# Mutating a minibinder against an actinomycete NAD(P)H-binding protein

The target, an NAD(P)H-binding protein from Actinomycetes: MNAPDPTPTPAPDALSTGPLTAVTGASGALGGRVAARLARAGVPVRLLGRDPARLPDLPGADAAPPATYGDGEAMRRALAGAHTLFLVSAHESPDRVREHTTAVNAAVAAGVERIVYVSFLGAEPDATFTFARDHWDTEAHIRTADVRFTFLRDSWYLAGLPAMTGADGVLRGPGGDGRVAAVAHEDIADAATAVLLADTDATGPSHDGRTYELTGPVAFTLAEAADELSRVTGRTITYEPETREEAYASRAHYGAPDWEVAGWVTSYEAIAAGEMAAVSDAVPRLTGRPAMDLATYLRTHPDSYRHLLTEG

The starting 64-residue minibinder: MIQELFRELYELRADGSLSREDMEDLRDRADGLSPEDRDAVLDLINMFQFFSFDFFDDDDDDDR

Folding the sequences together gives this model.
């Protein structure tokens, strides 16, 4: 008498019927928000992450076996039976494009028919922001893969304005007088969910082959962002424009590798170059609601600037 | 030394094992440094969270 094989996961109930959507980064801020929204909508969801113990417990959702983007065999197994993949980009690293390419190839080999990829605003081969070049290379690979796709090119997150402001109350970087239409991560999650859900409605709009630029409702300067931070914290928060050389010098003490400091510095230089200034209506068109502005973001996320409330 | 905390943060990130709990531990350990060194560690953690926001676990979000 042999031990039985593990019992397969039961089929979802009627409210979870339809094609299976796999969500990568499901323990993270964006992937987790999207997975929860899909589960509430009754979409069958598979959760991917490198640590299954940290995946959310969502009704009608199953955890995949652990998989990293760079392990094509593990990714293929994790994606078995999925129709759609929501691909959250990997964390920044020198291997990021290879990791993305491996994950995309595994998805196609597993029979995934549609990929919705989280990209970045201004993705081009020679984008000023060096990390946006990784997104361009990933998009280029997906375009040549045998798969339907939609790209969501995110602007700077609104959360970055307080996060990049040092505890000394100074937002410093080579952003010049440039403008950025930064976007809330909740708005990105809502837009992504609308795109993912539309495929389940045969009469809904097609997002195949589309690229959406997901931005906030207004473009503002870093000085204007510092003024808003001053209002919510009650202290003087300033923007200090830097030259490129000053930006490297002020970040040297972190001991980061050169490629990473370049990403930090060029994220501001993209603002200075006007590459982040466009305002898109994609968020309100996809979600039916206005995109969140900076003032509303800060009012509703007081933890985002907690480090600025303790004067040194 | 703050360089040990920086190295540990970079190694955890490179290993793919950096978690919210690891960052909280690093914040707690930074409290034992000079105010200037503590602020540098906290600023680096905030930068990591911003650039990797889509990837890290975020337990303070209640719109799940």
């Amino acid at each position: 008498m042999n031990a039985p094989d593990p019992t397969p996961t039961p089929a979802p109930d009627a409210l979870s019927t339809g094609p299976l959507t796999a969500v990568t980064g499901a323990s993270g801020a964006l992937g987790g928000r999207v997975a929860a929204r899909l589960a509430r909508a009754g979409v069958p969801v598979r959760l991917l992450g490198r640590d299954p113990a940290r995946l959310p417990d969502l009704p009608g959702a199953d955890a995949a076996p652990p998989a990293t983007y760079g392990d094509g065999e593990a990714m293929r197994r994790a994606l078995a039976g999925a129709h759609t993949l929501f691909l959250v980009s990997a964390h920044e690293s020198p291997d990021r494009v290879r990791e993305h390419t491996t994950a995309v190839n595994a998805a196609v080999a597993a029979g995934v028919e549609r990929i919705v990829y989280v990209s970045f605003l201004g993705a081009e081969p020679d984008a000023t922001f060096t990390f946006a070049r990784d997104h361009w290379d990933t998009e280029a690979h997906i375009r040549t893969a045998d798969v339907r796709f939609t790209f969501l090119r995110d602007s700077w997150y609104l959360a970055g304005l307080p996060a990049m402001t040092g505890a000394d109350g100074v937002l410093r970087g080579p952003g010049g007088d440039g403008r950025v239409a930064a976007v809330a991560h909740e708005d990105i999650a809502d837009a992504a969910t609308a795109v993912l859900l539309a495929d389940t409605d045969a009469t809904g709009p097609s997002h195949d082959g589309r690229t959406y630029e997901l931005t906030g409702p207004v473009a503002f300067t870093l000085a204007e962002a510092a003024d808003e931070l001053s209002r919510v914290t009650g202290r003087t928060i300033t923007y200090e424009p830097e030259t490129r050389e000053e930006a490297y010098a002020s970040r040297a003490h972190y001991g980061a590798p050169d490629w990473e400091v370049a990403g930090w510095v060029t994220s501001y230089e993209a603002i200075a170059a006007g590459e982040m200034a466009a305002v898109s209506d994609a968020v309100p068109r996809l979600t039916g609601r206005p995109a969140m502005d900076l003032a509303t973001y800060l009012r509703t996320h007081p933890d985002s600037y907690r480090h600025l409330l303790t004067e040194g | 030394m703050i360089q040990e905390l920086f190295r540990e943060l970079y190694e955890l990130r490179a290993d793919g094992s950096l978690s919210r709990e690891d960052m909280e531990d690093l914040r707690d350990r930074a409290d034992g440094l000079s105010p200037e060194d503590r602020d540098a560690v906290l600023d680096l953690i905030n930068m990591f969270q911003f650039f990797s926001f889509d990837f890290f676990d975020d337990d303070d979000d209640d719109d799940r």

The binder's third helix lay along a largely nonpolar target surface that included F129, F131, Y157, M164, Y254 and W264. Its first helix met target residues 254–260, while its acidic tail reached target R33, R37 and R54. All structures and binding outcomes here were computed, and none was measured.

## M47I, F51Y and D61F

The predicted outcome of M47I, F51Y and D61F was a gain in binding. Binder I47 kept methionine's contacts with target M164, Y254 and W264. Y51 stayed against target F129, F131, M164 and W264, adding a hydrogen bond to S267. In the tail, F61 traded a salt bridge with target R33 for contact with S27, G32 and P56, and escaped the like charge of E186. Any of these could have helped, and all three were carried forward.

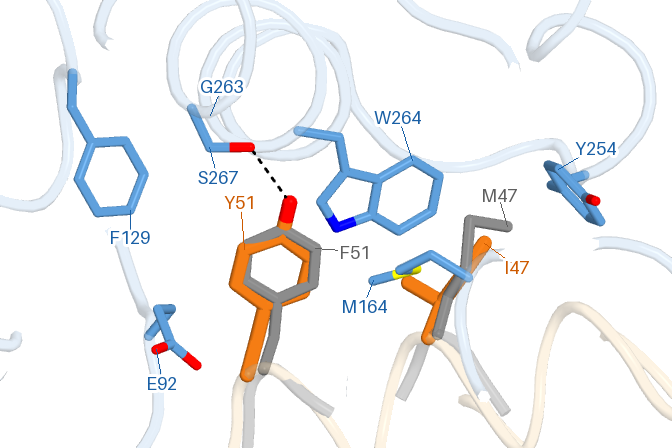
F51Y and M47I near target F129, M164, Y254, W264 and S267, with old side chains gray, new ones orange and target residues blue. Each close-up shows one of several predicted models, with close polar atoms joined by dashes; the discussion ignores those that don't recur across predictions.

## D39E, F50P and F53P

The D39E, F50P, F53P form was predicted to grip far less tightly than the running best. Binder E39 lost touch with target A167. Both prolines fell in the third helix, replacing rings that had lain against target Y157 and its neighbors. The pose shifted, and binder I47 left target M164 and W264. Proline lacks the amide hydrogen a helix needs, so backbone strain may have compounded the lost packing.

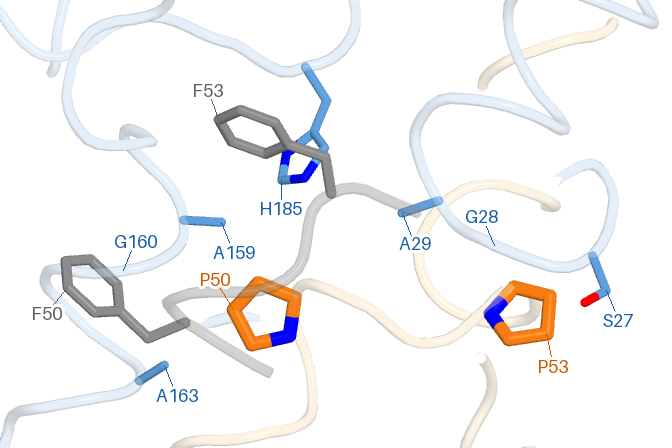
F50P and F53P near target S27, A159, A163 and H185, with the old binder laid onto the new pose.

## F50Y, Y51L and R64Y

For F50Y, Y51L and R64Y, the computed verdict was strongly unfavorable. Binder Y50 stayed near target G160 and M164, but L51 retained only W264, losing the aromatic cluster's other members and the S267 hydrogen bond. Terminal Y64 gave up a salt bridge to target D190 and merely grazed R40. Poorer filling at position 51 was a plausible cause, though not an isolated one.

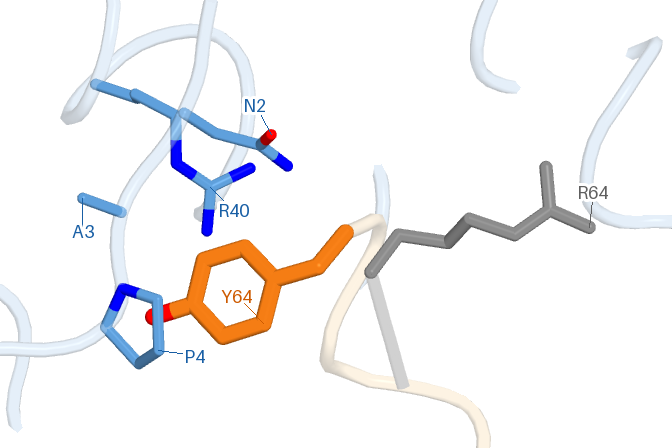
R64Y near target N2, A3, P4 and R40, with the old binder laid onto the new pose.

## Y10L and F55Q

In predicted binding, Y10L and F55Q made the binder superior to the running best. On the first helix, L10 still rested on target G255 and A256 without tyrosine's hydrogen bonds to the backbone. On the third, Q55 kept contact with target H91 and added hydrogen bonds to Y69 and the S89 backbone. An amide may suit this polar recess better than a phenyl ring. Both mutations were kept.

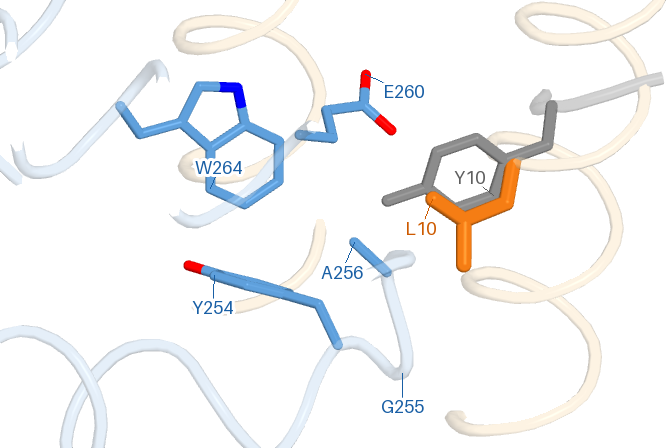
Y10L beside target Y254, G255 and A256.

## F6Q, I47A and D62K

The modelled outcome of F6Q, I47A and D62K was a large loss of binding. Binder Q6 still met target Y254 and hydrogen-bonded to the H253 backbone, but no longer offered a ring. A47 was too short to reach target Y254 and W264, and only brushed M164, probably leaving a gap in the nonpolar core. K62 forfeited the salt bridge to target R40.

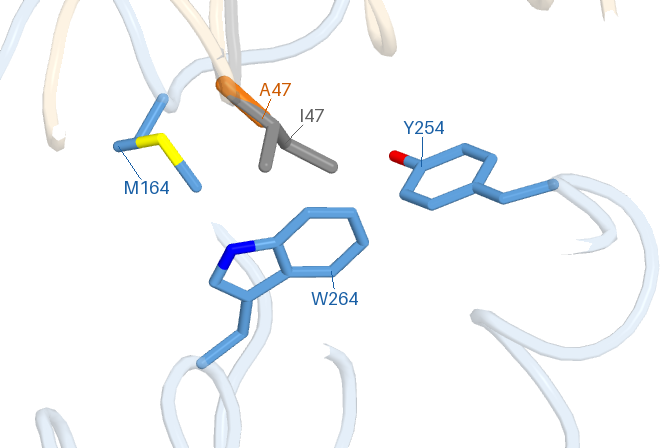
I47A facing target M164, Y254 and W264.

## D54E and D62Q

The D54E, D62Q form was expected to hold the target about as tightly as the running best. Binder D54 had hydrogen-bonded to target Y157 and H185, whereas the longer E54 only skimmed G25, V88 and S89. Q62 lost the bridge to target R40. These polar contacts seemed dispensable, or perhaps were offset by removing an acid from beside target D154. The pair was not kept.

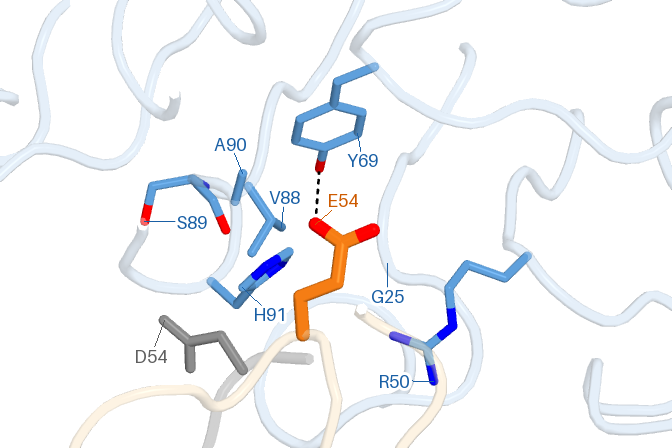
D54E near target G25, V88 and S89.

## R13P, Q55R and D62T

With R13P, Q55R and D62T, the predicted verdict was unfavorable. Proline in the binder's first helix removed salt bridges to target E92 and E260, touching R50 instead. Binder R55 hydrogen-bonded to target H91 but lost glutamine's bonds to Y69 and S89. T62 lost the bridge to target R40. Since D62Q had been tolerated, positions 13 and 55 were the likelier causes.

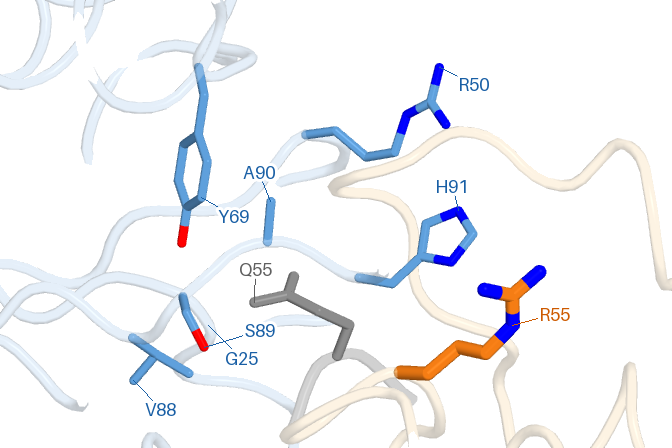
Q55R near target Y69, S89, A90 and H91.

## D43E, F53L and F56I

D43E, F53L and F56I left the binder on par with the running best in computed binding. Binder E43 gained a hydrogen bond to target Y254, and L53 added target L30 and V88 to its contact with Y157. Position 56 remained peripheral. Meanwhile, binder D54 lost its hydrogen bonds to target Y157 and H185, so gains and losses may have cancelled. The running best stood.

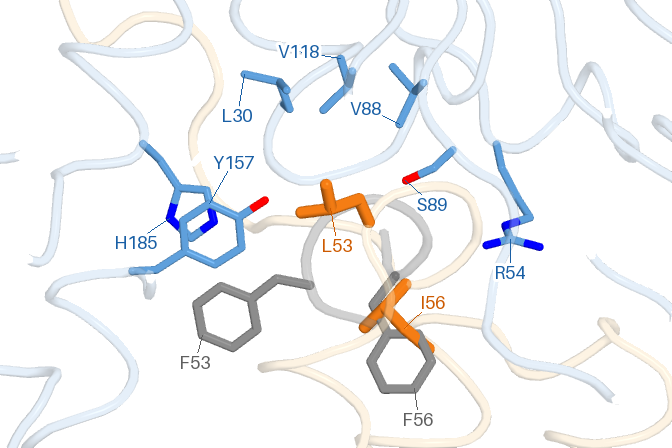
F53L and F56I near target L30, R54, V88 and Y157.

## L10R, A40G and L44M

The predicted outcome of L10R, A40G and L44M was a loss of binding. Binder R10 hydrogen-bonded to the target backbone at Y254 and G255, much as the original tyrosine had at this loop. M44 kept target Y254 but lost W264. Position 40 had little contact either way, but glycine tends to destabilize helices. Thinner packing and a looser third helix may have outweighed the new bonds.

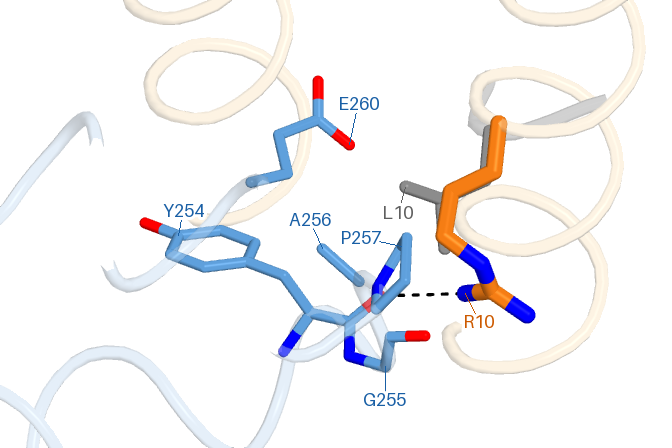
L10R beside target Y254, G255 and A256.

## L44K and D54N

The L44K, D54N form was predicted to grip far less tightly. No reliable bound arrangement emerged, so its contacts could not be read. Binder L44 had rested against target Y254 and W264, where a charged lysine would probably be costly to bury. N54 removed a charge near target Y157 and H185. The earlier tolerance of D54E pointed toward position 44, without excluding asparagine.

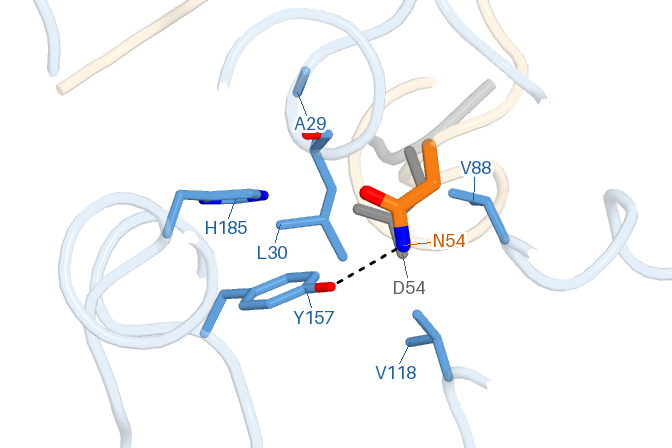
D54N with target L30, V88, Y157 and H185.

## F6V, D43F and F61W

For F6V, D43F and F61W, the modelled verdict was strongly unfavorable. Binder V6 kept target Y254 but lost H253, and binder I47 also lost Y254. Yet F43 gained contact with target M164 and G166, and W61 spread beyond G32 and P56 to S27, G28 and R33. The added contacts did not explain the result, though weaker packing around target Y254 might have.

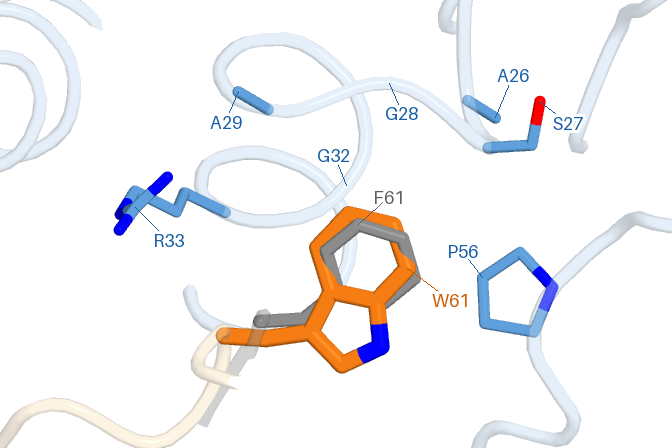
F61W near target S27, G28, G32, R33 and P56.

## F6Y, E21D and F50R

F6Y, E21D and F50R made the binder far inferior to the running best in predicted binding, and the complex could not be modelled with confidence. Binder F6 had lain against target H253 and Y254, while E21, on the second helix, had only grazed target R54. The most drastic change put arginine where binder F50 had covered target W156, G160 and M164, a surface probably ill suited to charge.

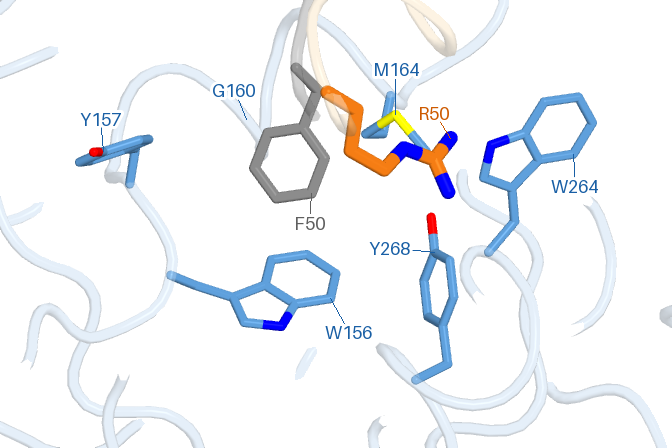
F50R near target W156, G160 and M164, with the variant laid onto the earlier design's pose.

## R20Y and F48M

The computed outcome of R20Y and F48M was no real change in binding. On the binder's second helix, Y20 hardly reached target R54, like the arginine before it. M48 gave up phenylalanine's contact with target W264 and only brushed E260. Both positions appeared to lie at the interface's rim, and neither mutation was kept.

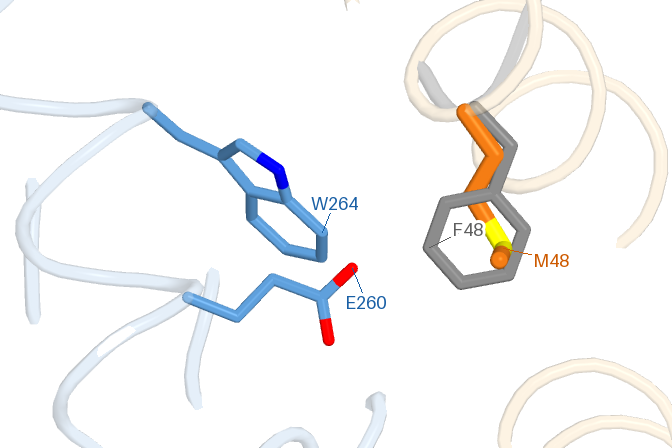
F48M near target E260 and W264.

## S52N, F53G and D63K

The S52N, F53G, D63K form was predicted to grip more tightly. Binder N52 turned a glancing contact into packing against target H91 and a hydrogen bond to the E92 backbone. G53 surrendered the ring contact with target Y157 but formed a backbone hydrogen bond with A29, perhaps helped by glycine's flexibility near the helix end. K63 lost salt bridges to target R33 and R37, although it also removed an acid near E186. All three were carried forward, with their separate contributions unresolved.

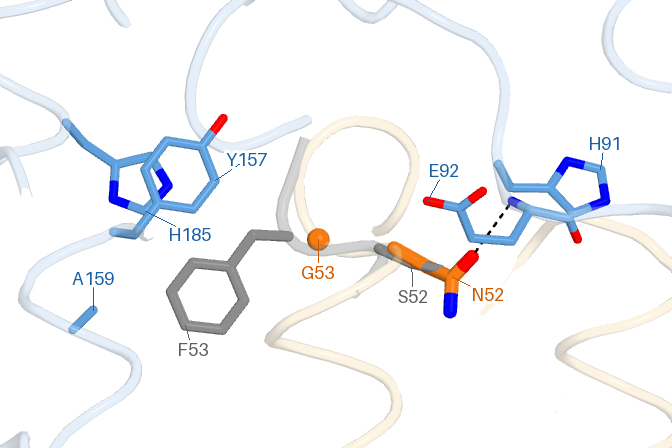
F53G and S52N near target H91, E92 and Y157.

## S19N, F61Y and R64K

With S19N, F61Y and R64K, the predicted verdict was neutral. Binder N19 lost contact with target R54, while Y61 added target G32 and R33 to P56. K64 gained a salt bridge to target E186 and a hydrogen bond to H301, but the backbone bond between binder G53 and target A29 disappeared. These peripheral exchanges apparently balanced, and the running best was unchanged.

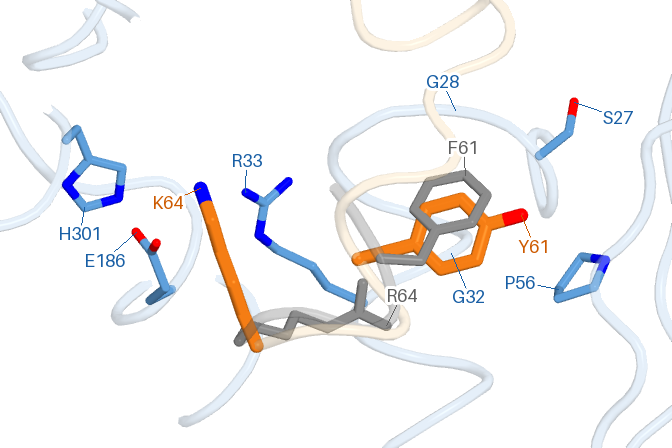
F61Y and R64K near target G32, R33, P56, E186 and H301.

## What the target asked of a binder

The best design overall carried Y10L, M47I, F51Y, S52N, F53G, F55Q, D61F and D63K. It had a confidently modelled interface and was predicted to bind far better than the starting binder.

Its sequence: MIQELFRELLELRADGSLSREDMEDLRDRADGLSPEDRDAVLDLINIFQFYNGDQFDDDDFDKR

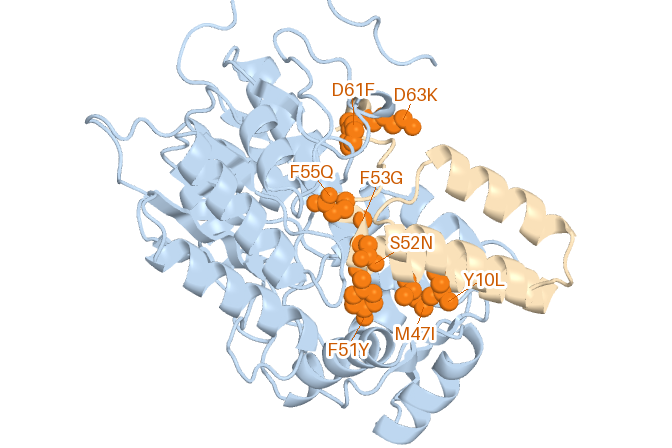
The final complex, with the target pale blue, the binder pale orange and side chains that differ from the start as orange spheres.

Because mutations came in groups, the preferences of single positions remained inferences. The predictions favored a well-filled nonpolar core on the binder's third helix: L44 and I47 against target Y254 and W264, F50 over W156, G160 and M164, and Y51 among F129, F131 and W264, with its hydroxyl reaching S267. On the first helix, they favored F6 against target H253 and Y254, leucine at 10, and R13 paired with target E260. Every design that replaced binder F6 or F50 fared far worse in the models.

Near the end of the third helix, the predictions favored amides at binder positions 52 and 55, hydrogen-bonding to the target's 88–92 loop and Y69, and they accommodated glycine at 53. The tail was more forgiving, accepting phenylalanine or tyrosine at 61 and the loss of some salt bridges. The changes to avoid, on this computed evidence, were proline in the contacting helices, charge at 44 or 50, and smaller side chains at 47 or 51.